# Mutating a minibinder against TsaE

The target is the tRNA threonylcarbamoyladenosine biosynthesis protein TsaE from Flavobacteriales.

Target sequence: MKIKFQLNQLSKVATNVLKNIEKNIVLISGEMGAGKTTLIKEVLKGLNVVDNISSPTFSIINEYKTSNDDIIYHIDLYRIKNINEIEGIGLFEYLESGNSCFIEWGDIIEEIIDSDFNKFIISKENDSRIIKKIK

Starting binder: MSREELAEDIRETAEWIRNAVAKYDELQAAIDAGEATPDIVRRRDRMKRVAGRLMPALIRKIREFLQ

All structures and binding outcomes here are computed predictions, not measurements.

## Helix 1 and the Asn82–Glu87 stretch

Assuming the binder acquires Ala30Leu, the complex is predicted to be about as stable as before. Neither side chain at this helix 1 position keeps a contact with the target, so the added bulk probably has nothing to bury against. The starting design remains the reference, the best design so far.

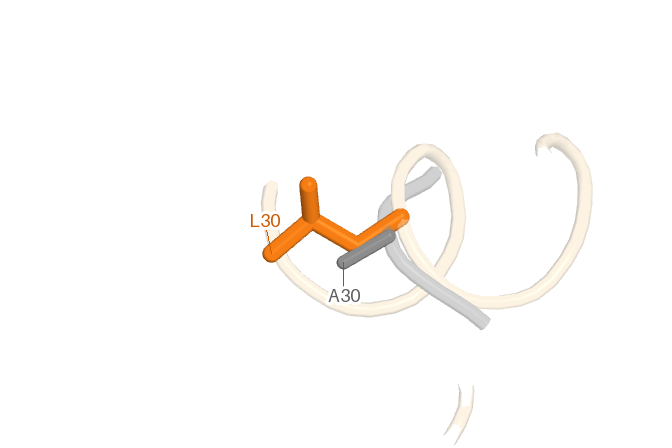
Ala30Leu, with no target residue near enough to draw; close-ups show old side chains in gray, new ones in orange and target residues in blue. Throughout, dashed lines are the polar contacts of just the one model drawn; the text goes by what most predictions agree on, which may be fewer bonds.

Arg11Pro, Asn19Leu and Leu27Phe together are expected to raise affinity. On helix 1, Leu19 settles against target Asn82, which asparagine only grazed, and Phe27 reaches target Glu87, which leucine did not. Binder Met47 also replaces Arg43 in packing against Glu87. Position 11 makes no lasting contact either way, so the new nonpolar packing is the likelier cause, though no mutation is isolated. All three enter the reference.

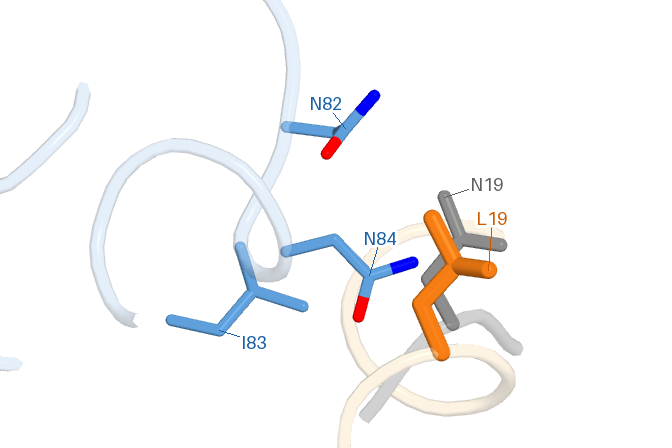
Asn19Leu beside target Asn82, Ile83 and Asn84.

For the Leu19Ile, Val50Ser and Ala57Ile mutant, we'd expect weaker binding than the reference's. Ile19 adds target Ile83 and Asn84, and Ile57 keeps target Glu111. On helix 2, however, Ser50 retains only Ile112 of valine's target partners Ile83, Phe92 and Ile112, and binder Phe27 and Arg53 lose packing too. A small polar group on this hydrophobic patch may cost more than helix 1 gains.

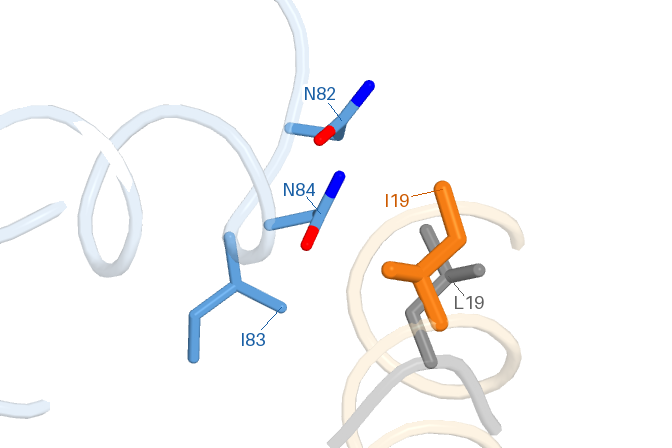
Leu19Ile with target Asn82, Ile83 and Asn84.

## Around Ile83 and the acidic rim

Ala20Glu with Arg49Ile is flagged for a large drop in predicted affinity. No reliable bound structure emerges. In the reference, binder Ala20 just brushes target Ile83 and Arg49 forms a salt bridge with target Asp114. Placing a charge beside isoleucine and removing an ion pair could both hurt.

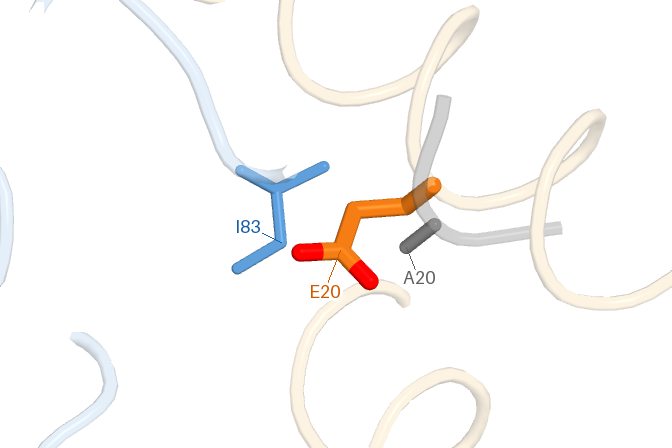
Ala20Glu next to target Ile83.

The binder with Trp16Lys, Arg46Ala and Arg49Ala is predicted to bind far less avidly than the reference. Its placement is uncertain, but the old contacts suggest why. Binder Trp16 spans target Lys81, Asn82, Ile83, Ile86 and Ile108, while the arginines pair with target Glu93, Glu96 and Asp114. Lysine lacks the broad ring, and alanine lacks both reach and charge.

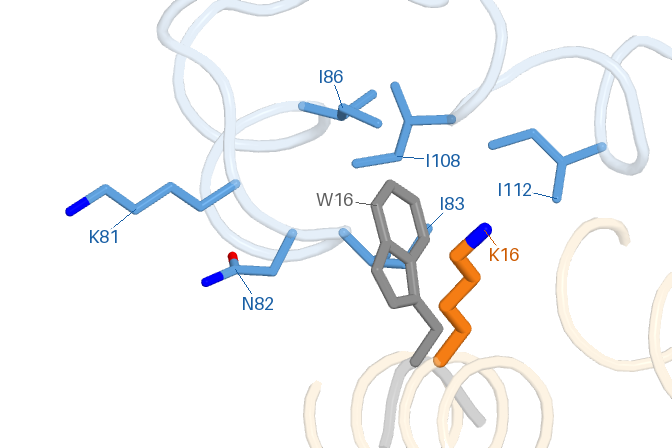
Trp16Lys among target Lys81, Asn82, Ile83, Ile86, Ile108 and Ile112.

If the binder takes on Ala20Trp and Phe27Trp, the modelled complex becomes much less stable. The mutant has no trustworthy docking arrangement. Tryptophan may be too large for alanine's space beside target Ile83, and the bigger ring at 27 could disturb the fit against target Glu87.

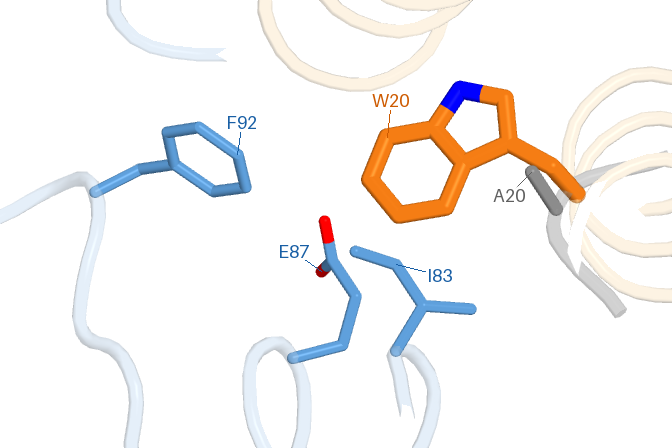
Ala20Trp with target Ile83, Glu87 and Phe92.

Trp16Gln, Leu19Trp and Arg46Tyr are expected to lower affinity sharply. The new contacts cannot be read with confidence. Plausibly, glutamine covers the target's isoleucines poorly, tryptophan crowds target Asn82, and neutral tyrosine cannot replace the salt bridges to target Glu93 and Glu96.

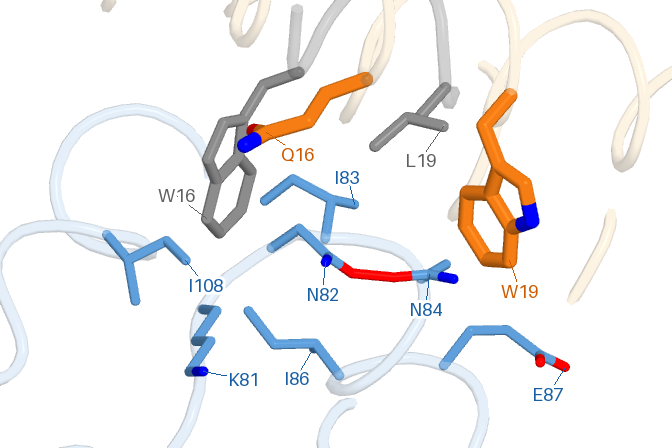
Trp16Gln and Leu19Trp near target Lys81 through Asn84, Ile86, Glu87 and Ile108.

## The Asn82 and Glu111 loops

For Leu19Gln with Phe27Leu and Asp39Glu, we'd expect binding to fall below the reference's. Gln19 keeps target Asn82 and adds packing and a backbone hydrogen bond at target Ile83. Against that, Leu27 no longer reaches target Glu87 and binder Val50 leaves Ile83; position 39 has no persistent contact either way. The lost packing apparently outweighs the new bond.

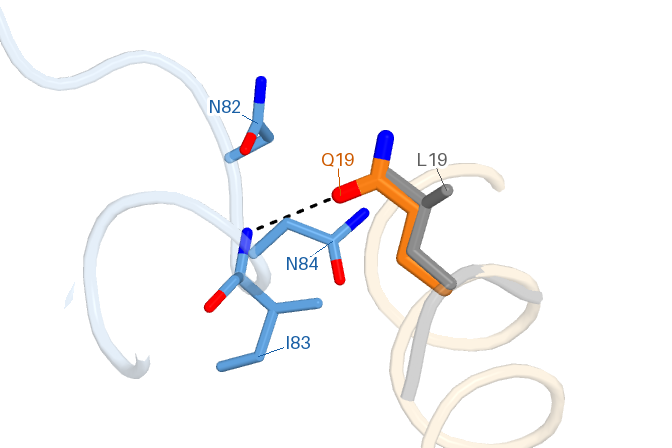
Leu19Gln beside target Asn82, Ile83 and Asn84.

The binder with Phe27Tyr, Leu54Phe and Ala57Met should, by prediction, bind less avidly. Tyr27 trades packing against target Glu87 for a hydrogen bond, while Phe54 and Met57 keep their predecessors' target partners, Ile112 and Glu111. Binder Arg43 and Arg53 even gain polar interactions, so the contacts do not readily explain the decline.

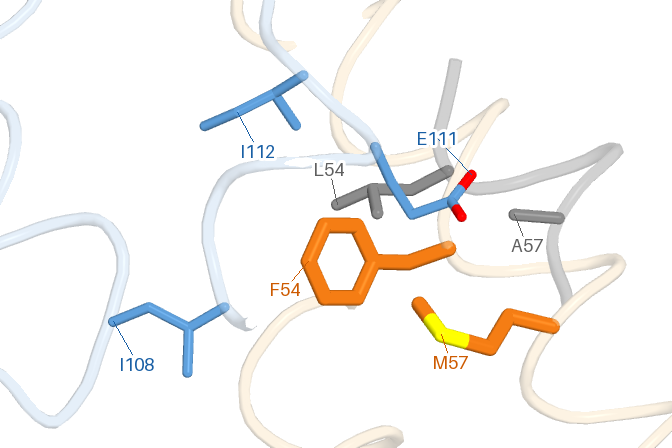
Leu54Phe and Ala57Met facing target Ile108, Glu111 and Ile112.

Trp16Phe with Arg43Lys registers as a fall in predicted affinity. Phe16 keeps most of tryptophan's partners, exchanging target Lys81 for Ile112. Lys43 fails to keep arginine's salt bridge to target Glu87, and binder Phe27 slips off that residue too. Both mutations preserve chemical class, so size and reach may matter here.

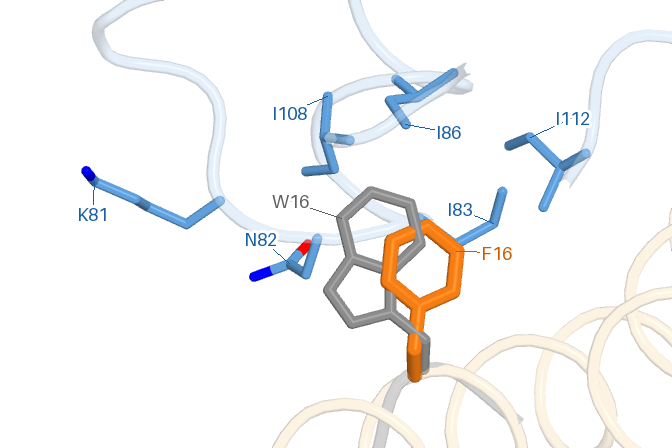
Trp16Phe among target Lys81, Asn82, Ile83, Ile86, Ile108 and Ile112.

Assuming Leu19Met alone, the computed complex is less stable. Methionine touches target Ile83 as well as Asn82, but binder Trp16 loses target Lys81 and binder Arg53 loses target Glu111. The longer, more flexible chain may gain its local contact at the expense of the overall fit.

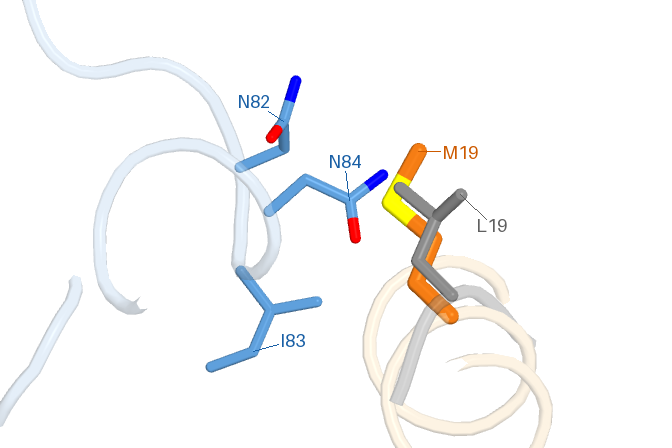
Leu19Met with target Asn82, Ile83 and Asn84.

Ala57Val is expected to raise affinity for the target. Both side chains rest against target Glu111 from helix 2, so no new partner accounts for the gain. Valine's extra methyl groups perhaps cover the nonpolar stem of the glutamate more fully. This mutant becomes the reference.

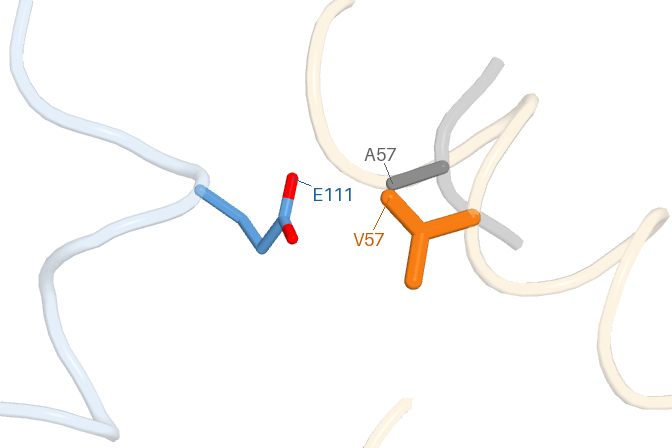
Ala57Val next to target Glu111.

For the Leu19Gln, Phe27Leu and Ala30Leu mutant, we'd expect weaker binding than the new reference's. Gln19 again hydrogen-bonds to the backbone of target Ile83, Leu27 again loses target Glu87, and position 30 stays out of contact. Binder Trp16 gains target Ile112 and Arg46 bridges to Glu87, without rescuing the mutant. The repeat implicates the pair at 19 and 27 but does not separate them.

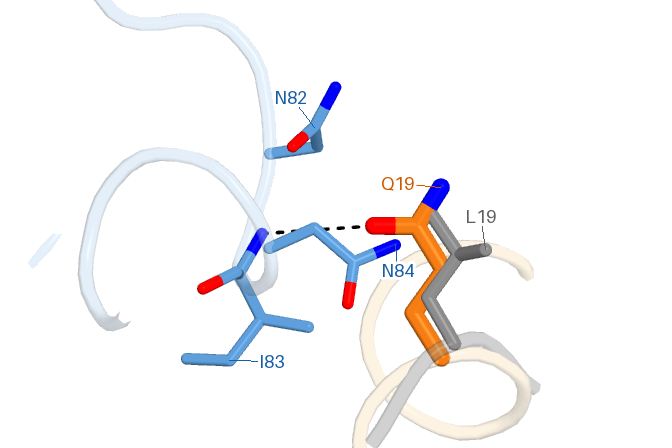
Leu19Gln facing target Asn82, Ile83 and Asn84.

## Ile83, Asn84 and the Phe92 side

The binder with Ala20Gly and Met47Arg is modelled as binding far less avidly. Gly20 still only skims target Ile83. Arg47 gives up methionine's contact with Ile83 for a hydrogen bond to target Asn84 and a salt bridge to target Glu87, from which binder Phe27 withdraws. Polar links may be poor compensation for hydrophobic cover, and glycine may also loosen helix 1.

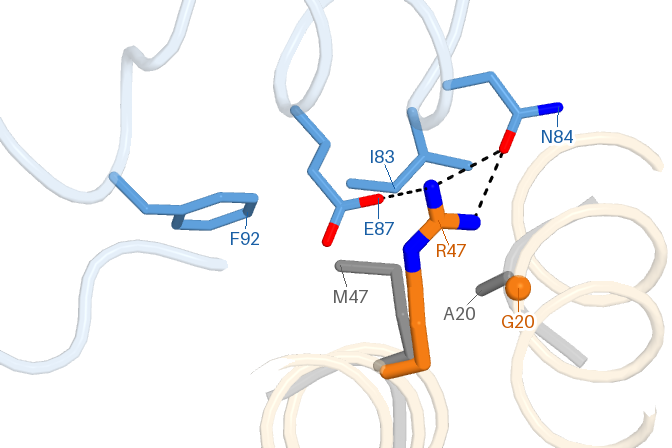
Met47Arg and Ala20Gly with target Ile83, Asn84, Glu87 and Phe92.

Leu19Phe with Leu54Tyr is flagged as steeply down in predicted affinity. The binder finds no dependable position on the target. The two leucines lie against target Asn82 and Ile112, respectively, and rigid aromatic rings may not fit one or both spaces.

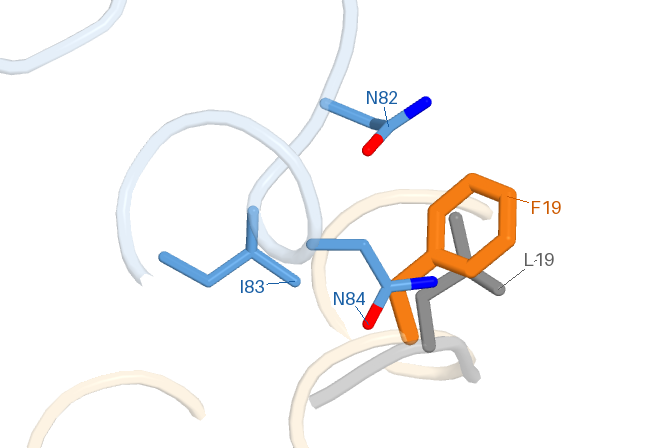
Leu19Phe beside target Asn82, Ile83 and Asn84.

Given Leu19Ile, Ala20Ile and Lys23Gln, the complex is predicted to be much less stable. Its geometry is too uncertain to yield contacts. In the reference, Leu19 meets target Asn82, while Ala20 and Lys23 lightly touch target Ile83 and Asn84. Adjacent beta-branched residues could strain the helix, and Ile20 could crowd Ile83.

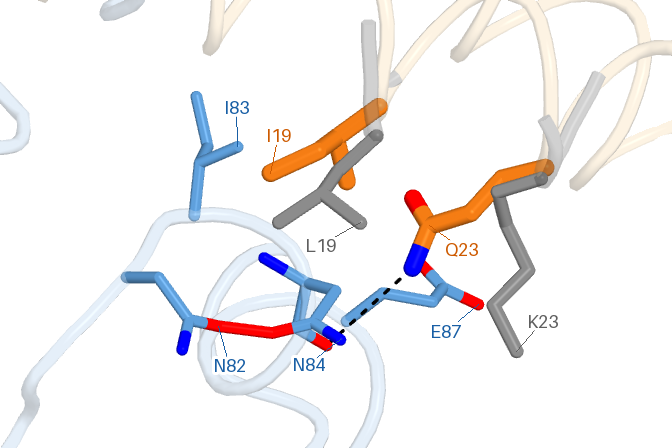
Leu19Ile and Lys23Gln near target Asn82, Ile83, Asn84 and Glu87.

Phe27Tyr and Arg46His are expected to lower affinity greatly. Tyr27 stays against target Glu87 and adds a hydrogen bond, and binder Leu19 and Val50 gain packing. His46 keeps target Phe92 and hydrogen-bonds to target Glu96, but the salt bridges to Glu93 and Glu96 are gone. Losing positive charge beside these acids is a likely cause, though tyrosine may contribute.

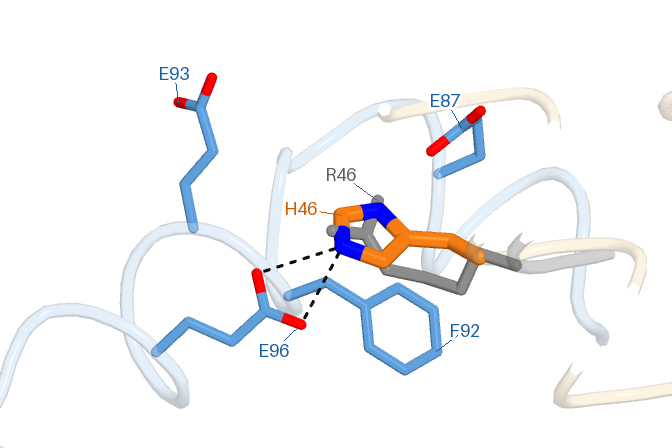
Arg46His with target Glu87, Phe92, Glu93 and Glu96.

## The Asn84 and Asp114 edges

For the Lys23Leu and Arg53Lys mutant, we'd expect stronger binding than the reference's. Leu23 nestles against target Ile83 and Asn84, where lysine hardly reached Asn84. Lys53 keeps arginine's contacts with target Glu111 and Ile112 and its salt bridge to Asp114, losing only the packing against that aspartate. Added hydrophobic cover on Ile83 is the more plausible source, although the mutations are not tested apart. Both join the reference.

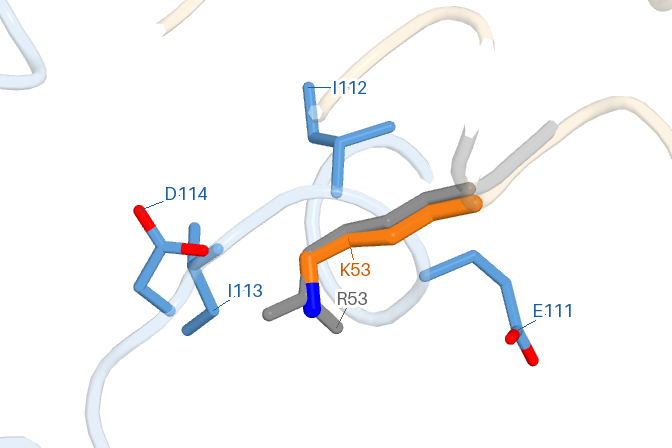
Arg53Lys along target Glu111, Ile112, Ile113 and Asp114.

The binder with Arg49Glu is predicted to bind less avidly than the reference. The salt bridge to target Asp114 gives way to two negative charges close together. Lost attraction and added repulsion probably explain the result, and Arg49 stays.

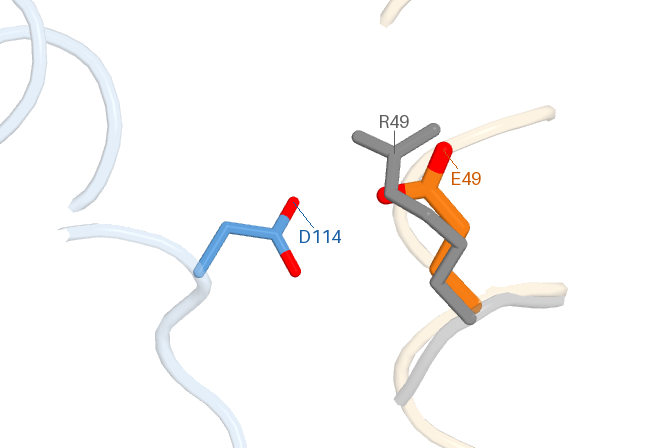
Arg49Glu next to target Asp114.

## The whole interface

The best design carries Arg11Pro, Asn19Leu, Lys23Leu, Leu27Phe, Arg53Lys and Ala57Val. It is predicted to bind far better than the start, with a confidently modelled interface.

Final binder: MSREELAEDIPETAEWIRLAVALYDEFQAAIDAGEATPDIVRRRDRMKRVAGKLMPVLIRKIREFLQ

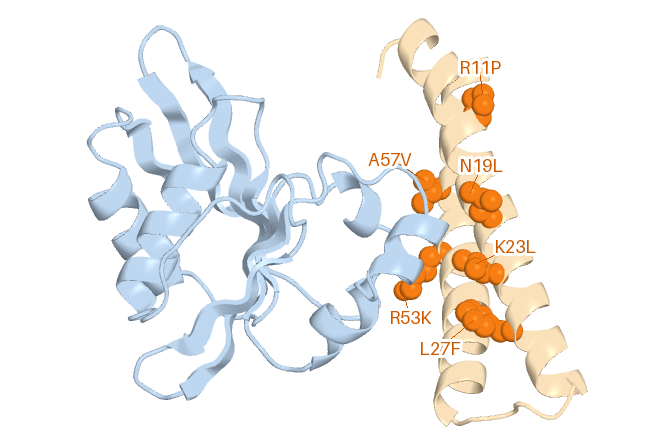
The final complex, with the target pale blue, the binder pale orange and side chains that differ from the start as orange spheres.

The predictions favor nonpolar cover over the target's isoleucines. Binder Trp16 spreads across Ile83, Ile86 and Ile108 and hydrogen-bonds to the target's Lys81 backbone, while binder Leu23, Met47, Val50 and Leu54 between them cover Ile83 and Ile112. Around this core, they favor leucine at 19 against target Asn82, phenylalanine at 27 against target Glu87 and valine at 57 against target Glu111. The target's acidic rim calls for long, positive side chains on helix 2: Arg43 for Glu87, Arg46 for Glu96, and Arg49 and Lys53 for Asp114.

Single mutants argue against a negative charge at binder position 49 and methionine at 19. Combined mutants argue, less decisively, against replacing Trp16, Ala20, Phe27 or Arg46, against polar groups at 47 or 50, and against aromatic rings at 19 or 54. Overall, the predictions favor keeping hydrophobic packing and existing salt bridges over trading them for new hydrogen bonds.